Side-chain swaps in a minibinder against a bacterial acetyltransferase

The target was a bacterial GNAT family N-acetyltransferase.

Target sequence: MINWEWRHFDELSGADLYAVMASRQDVFILEQTCLYPDLDGYDQGAHHLLGWHTVDGARVLAAYLRCIAPGVKFDDMSLGRVLTTKGARGGGSGRALVAEGIACAERQYPGQRIRIGAQQHLEPFYAGFGFATVSEPYDEDGIMHIDMLR

Starting binder sequence: GENMTLEELEKRYKELSKEFAKVLKEAKKLGREYKKNPSPEIYQKIFDKSMEAMKIFAQMVETQRLIARKKGGTEEEVEEAAMDVYDQDFEIKR

Computed backbone of the complex, before any changes:
């Protein structure tokens, strides 16, 4: 069972922020070899969704995403840095994260659309959540992406 | 409809998964080359690799549906199996 926490950056403890940044480093840089500046300046104004497992009485970060407010990066709010940690993958954890992220984002910014930049081969996955493609494909670190809106 | 055995379908899935990983690795290498030396030729190679990756991934998803059907799965279980493929590779980095 995943325990969800929705936190503005200013509400994150140092320990939780460290867990978030360590997980982003592990997944995007080390596993996926996406060699980009991960700390892009948008974290401080964003909300962060943290999904926790409990393992032997201790919390372990299992899932995470970032929600950037409308009018900051795009006119719409946007979800990004969407990940599950290696030990938590499978069993529908990715679907659960996206569903929870949409619900939290909609509560935070009612009536606003949600923008994502997804790897092109994942279009059917995100379409199942009601996202529709709104851009031509574009390159991001060698992987073609599309922008989608919900 | 494919008349492959369960064993043949599982072997096909493993082969597709390995090829998908290889194609993505090649695409990332091209992306790094493009950053160093932007050219239309390298960009076209990136695009072609992305189309190849999409085709392989779609085959992985469909093969998992076929595996679930061969095991006697309900339509819901078949779609769960398909979605499990996406759960292993769904991340958004932007």
């Amino acid at each position: 069972m995943i325990n969800w926490e929705w936190r503005h950056f200013d509400e994150l403890s140092g320990a939780d922020l460290y867990a978030v940044m360590a997980s982003r480093q592990d997944v995007f840089i080390l596993e996926q070899t996406c060699l980009y500046p991960d700390l892009d300046g948008y974290d401080q104004g964003a909300h962060h969704l943290l999904g926790w497992h409990t393992v032997d009485g201790a919390r372990v970060l299992a899932a995470y995403l970032r929600c950037i407010a409308p009018g900051v990066k795009f006119d719409d709010m946007s979800l990004g840095r969407v990940l599950t940690t290696k030990g938590a993958r499978g069993g529908g954890s990715g679907r659960a994260l996206v569903a929870e992220g949409i619900a939290c984002a909609e509560r935070q910014y009612p009536g606003q659309r949600i923008r994502i930049g997804a790897q092109q081969h994942l279009e059917p996955f995100y379409a199942g959540f009601g996202f529709a493609t709104v851009s031509e494909p574009y390159d991001e670190d060698g992987i073609m992406h599309i922008d989608m809106l919900r | 409809g494919e008349n492959m055995t369960l064993e043949e379908l599982e072997k096909r899935y493993k082969e597709l998964s390995k090829e998908f990983a290889k194609v993505l690795k090649e695409a990332k290498k091209l992306g790094r080359e493009y950053k160093k030396n932007p050219s239309p030729e390298i960009y076209q190679k990136i695009f072609d690799k992305s189309m190849e990756a999409m085709k392989i991934f779609a085959q992985m998803v469909e093969t998992q549906r076929l595996i679930a059907r061969k095991k006697g799965g309900t339509e819901e279980e078949v779609e769960e199996a398909a979605m499990d493929v996406y759960d292993q590779d769904f991340e958004i980095k932007r």

All structures and binding effects here were computed, not measured.

The first candidate, Phe90 to Trp, was predicted to engage the target less strongly than the starting baseline did. In the binder's C-terminal loop, Phe90 had nestled among target Val82, Leu83, Thr84, Gly94, Leu97, Val98 and Phe125, its backbone hydrogen bonded to Tyr126. Trp lay instead against target Val27, Phe28, Gln32, Leu83 and Arg89, and binder Glu91 lost its salt bridge to that arginine. The larger ring probably did not fit the mostly hydrophobic pocket, and Phe stayed.

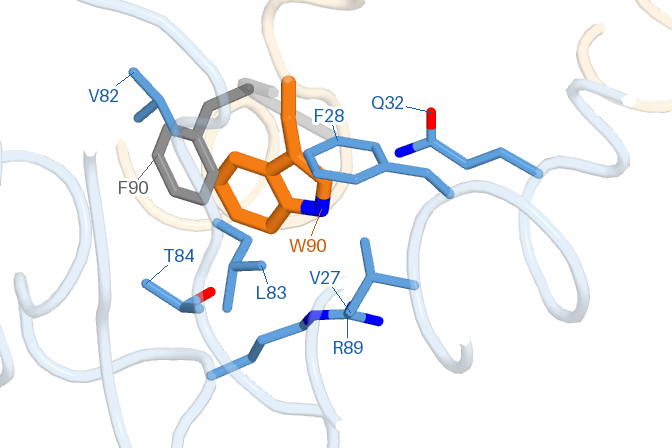
Phe90 to Trp near target Phe28, Val82, Leu83 and Arg89, with the old binder laid onto the new pose, the old side chain gray, the new one orange and target residues blue. Throughout, dashed lines are the polar contacts of just the one model drawn; the text goes by what most predictions agree on, which may be fewer bonds.

Next, Lys28 in the binder's first helix was swapped to Arg, and the predicted outcome was essentially no change. Both side chains hydrogen bonded to the backbone of target Gln32 and leaned on Ile143, with Arg trading packing on Gln32 for Cys34. Either long, basic residue seemed able to do the job, so the baseline kept Lys.

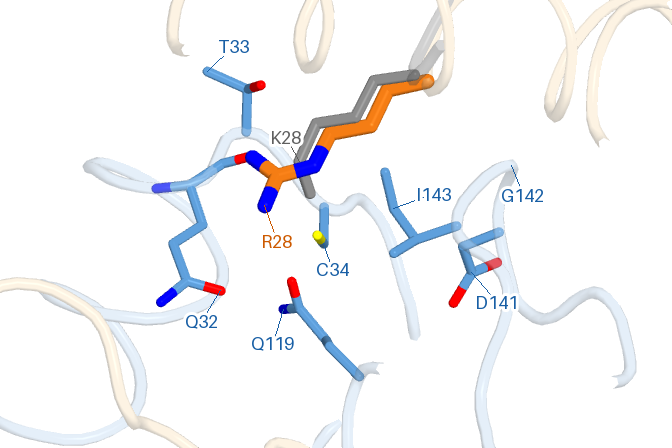
Lys28 to Arg beside target Gln32, Cys34 and Ile143.

Modelled binding after Ile46 to Trp, in the binder's second helix, was weaker. Ile had rested on target Asp139 and Gly142. Trp kept Asp139, reached Met144 and hydrogen bonded to the Gly142 backbone, but binder Tyr43 stopped packing against target Asp139. Disturbing that neighbor may have cost more than the new contacts returned, and the swap was dropped.

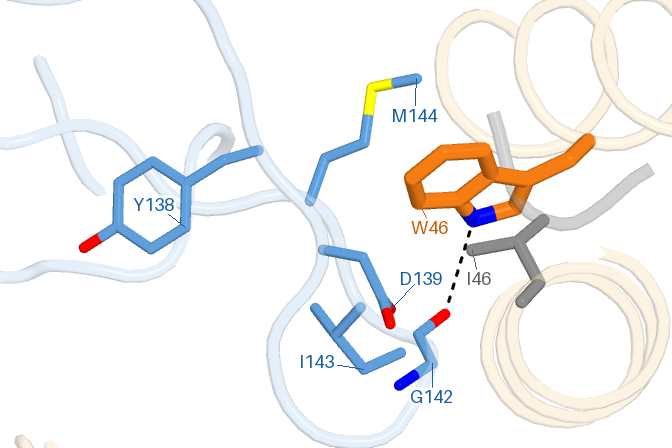
Ile46 to Trp with target Asp139, Gly142 and Met144.

In the predictions, Ile46 to Asn appeared to compromise binding. The smaller, polar side chain touched target Gly142 but gave up Asp139, and binder Tyr43 again lost its packing there. This suggested that Ile helped seat this stretch of helix, and it was retained.

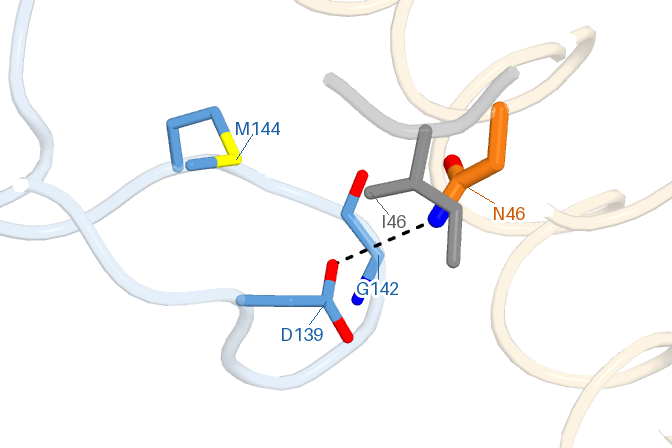
Ile46 to Asn with target Asp139, Gly142 and Met144.

The Asp87 to Glu candidate was predicted to engage the target more strongly than the baseline did. From the binder's third helix, Asp had formed a salt bridge with target Arg95 and hydrogen bonds to the backbone of Gly92 and Arg95. Glu kept the bridge, bonded to the backbone of target Gly94 and Arg95, and added packing against Gly94 and Phe125. The backbones of binder Asp89 and Glu91 also gained hydrogen bonds to target Gln119. The extra methylene plausibly placed the carboxylate better at the start of a target helix, where exposed backbone amides welcome a negative charge. This became the baseline.

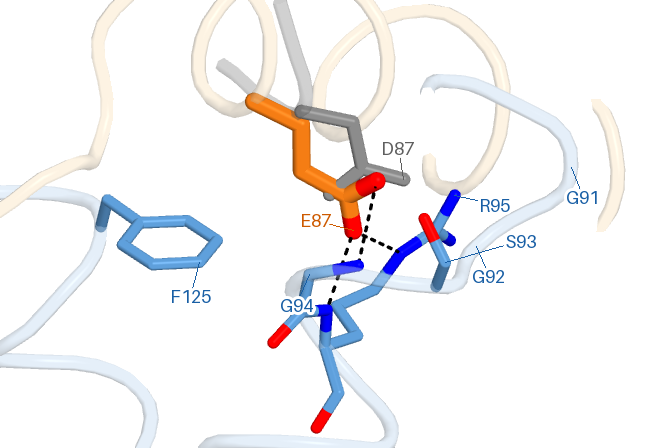
Asp87 to Glu among target Gly92, Gly94, Arg95 and Phe125.

Phe57 in the binder's second helix was then swapped to Asn, and the computed outcome was an improvement. Phe had lain against target His121 and Leu122, whereas Asn only grazed His121. The contacts did not explain the gain. Asn57 joined Glu87 in the baseline.

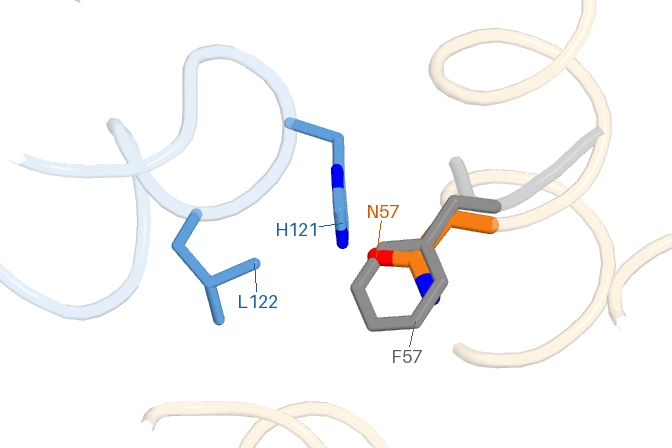
Phe57 to Asn beside target His121 and Leu122.

Predicted binding after Ser50 to Asn was about the same. In the current baseline, this second-helix serine hydrogen bonded to target Gln120 and touched Met144. Asn bonded instead to the backbone of target Gly142 and Met144 and packed against Ile143 and Met144, while binder Ile46 lost its contact with that methionine. It looked like an even trade, and Ser stayed.

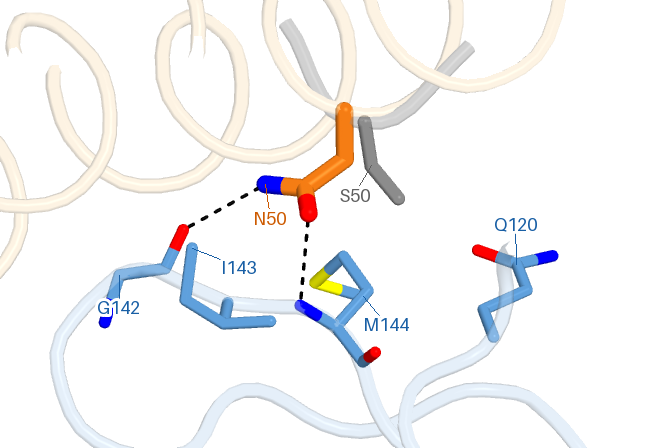
Ser50 to Asn with target Gln120, Gly142, Ile143 and Met144.

By the calculations, Leu24 to Met in the binder's first helix appeared neutral. Leu had only brushed target His121 and Ile143, and the more flexible Met settled against Ile143. That contact was perhaps too peripheral to matter, and the swap was not kept.

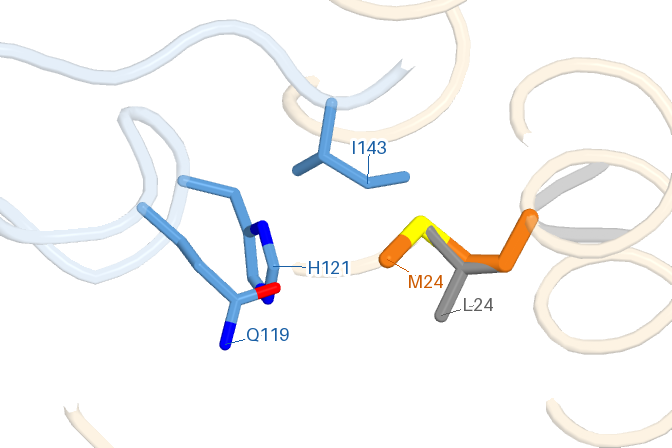
Leu24 to Met near target Gln119, His121 and Ile143.

The Ile92 to Ala candidate engaged the target less strongly in the model than the baseline did. Ile, in the binder's terminal loop, had paired its backbone with target Arg81 and Val82 while packing against Val82, Ile116 and Tyr126. Ala preserved the pairing but no longer reached Tyr126, and binder Asp89 lost its hydrogen bond to target His121. Even with a new backbone-to-backbone bond from binder Lys93 to target Arg81, the loop apparently needed the hydrophobic bulk. Ile remained.

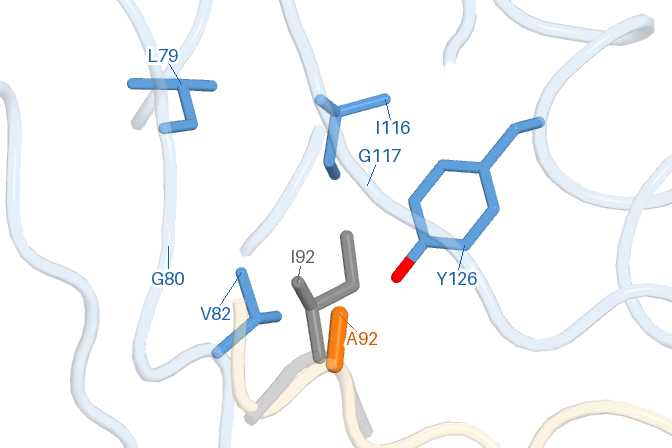
Ile92 to Ala among target Val82, Ile116 and Tyr126.

The binder's Glu87 was swapped to Asn, and the predicted outcome was a steep decline. This candidate could not be placed reliably on the target, so there were no new contacts to interpret. Asn is shorter than Glu and, unlike both Asp and Glu, uncharged. Losing the charge that faced target Arg95 and the nearby backbone was a reasonable but unconfirmed explanation. Glu was kept.

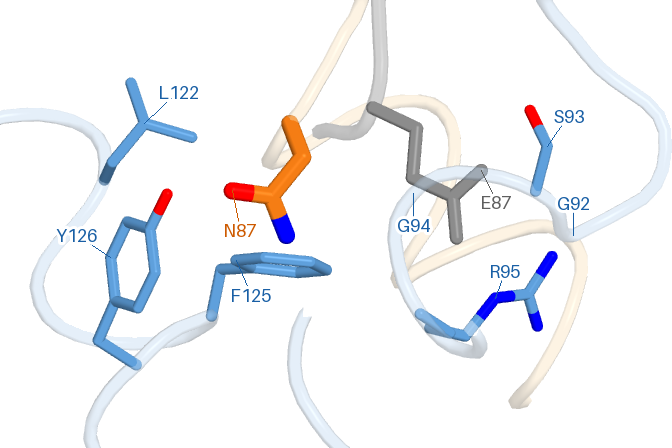
Glu87 to Asn, with the variant laid onto the earlier design's pose, near target Gly92, Gly94, Arg95 and Phe125.

Computed binding after Met54 to Val, in the binder's second helix, was roughly unchanged. The short, branched Val sat against target Gln120 and His121 just as Met had, so the longer reach seemed unnecessary. The baseline stayed as it was.

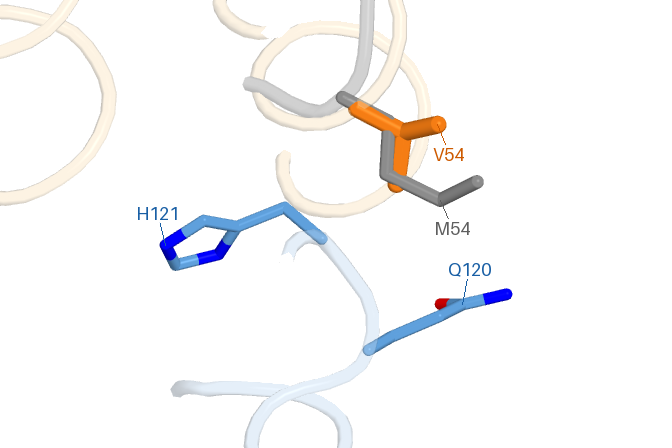
Met54 to Val beside target Gln120 and His121.

According to the model, Met54 to Leu appeared neutral. Leu also covered target Gln120 and His121. Nearby, binder Ser50 moved its hydrogen bond from target Gln120 to the Met144 backbone, and binder Ile46 lost touch with that methionine. Position 54 seemed tolerant of different aliphatic shapes, and Met was carried on.

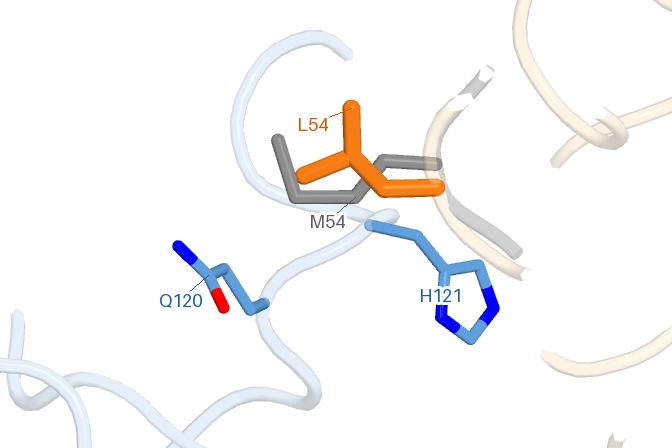
Met54 to Leu beside target Gln120 and His121.

The Ile46 to Leu candidate was expected to hold the target less strongly than the baseline did. Ile by now contacted target Asp139, Gly142 and Met144, and Leu missed Met144. As with Trp and Asn, binder Tyr43 lost its packing on target Asp139. Since Leu matches Ile in size and is similarly hydrophobic, branching close to the backbone was probably what suited this spot. Ile stayed.

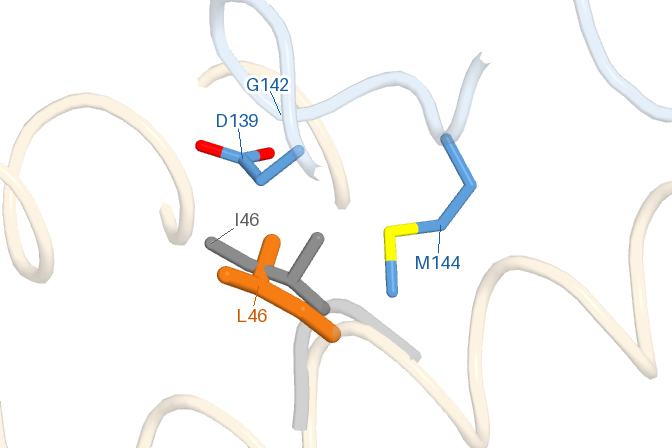
Ile46 to Leu with target Asp139, Gly142 and Met144.

Met83 in the binder's third helix was swapped to Glu, and the modelled outcome was a large decline. Met had lain across target Arg95 and Phe125. Glu still touched Phe125 and formed a salt bridge with Arg95, but binder Asp84 lost its own bridge to that arginine. Binder Tyr86 and Glu87 also lost packing on target Pro124 and Gly92, respectively, although binder Glu80 and Asp84 picked up contacts with nearby target glycines. The added acid may have competed for an arginine that already had partners, while putting charge where a nonpolar chain fitted better. Met was retained.

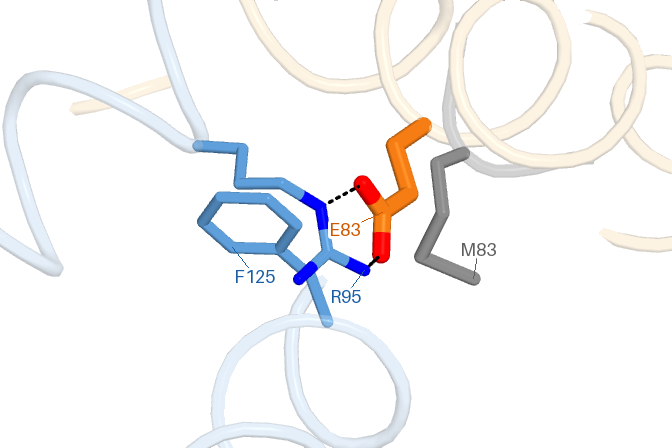
Met83 to Glu beside target Arg95 and Phe125.

In the calculations, Phe20 to Gln in the binder's first helix appeared to weaken binding. Phe had packed against target His121, which Gln scarcely reached. A new hydrogen bond from binder Lys35 to the backbone of target Leu35 apparently did not make up for the lost ring contact, and Phe stayed.

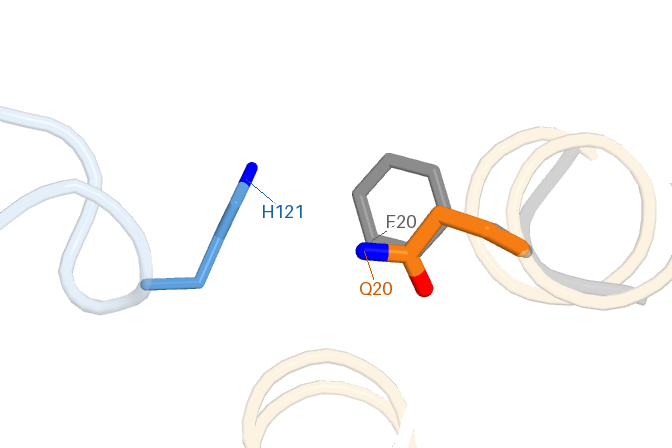
Phe20 to Gln beside target His121.

The best design overall carried Asp87 to Glu and Phe57 to Asn. It was predicted to bind far better than the starting design, and its interface was modelled with confidence.

Final binder sequence: GENMTLEELEKRYKELSKEFAKVLKEAKKLGREYKKNPSPEIYQKIFDKSMEAMKINAQMVETQRLIARKKGGTEEEVEEAAMDVYEQDFEIKR

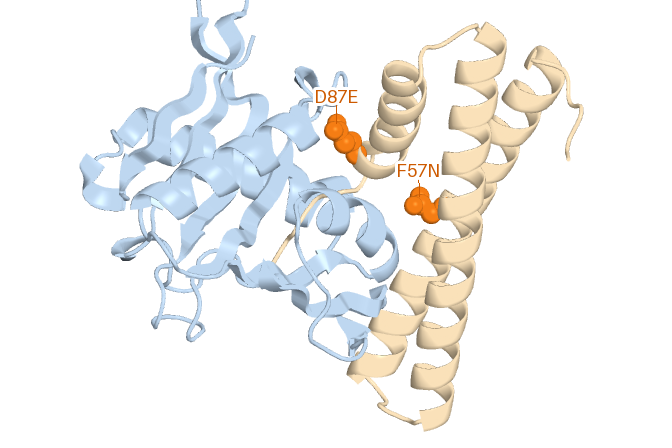
The final complex, with the target pale blue, the binder pale orange and the changed side chains, Asn57 and Glu87, as orange spheres.

Taken together, the predictions favored a binder whose terminal loop paired with the target strand at Arg81 and Val82 and filled the neighboring hydrophobic space, with Phe at binder position 90 and Ile at 92. On the third helix they favored an acid at 87, Glu over Asp, facing target Gly94 and Arg95, along with nonpolar Met at 83. Elsewhere they preferred Ile at binder position 46, beside target Asp139 and Met144, and Phe at 20 against target His121. Asn was preferred to Phe at 57 for no evident reason, while binder positions 24, 28, 50 and 54 tolerated the conservative swaps tried.

On the binder, the predictions argued against enlarging the ring at 90, trimming 92, removing the charge at 87, adding an acid at 83, trading the ring at 20 for a polar chain, or reshaping 46 even as mildly as to Leu. They also favored checking the neighbors of any swap, since a new hydrogen bond or salt bridge sometimes came at the expense of an existing contact.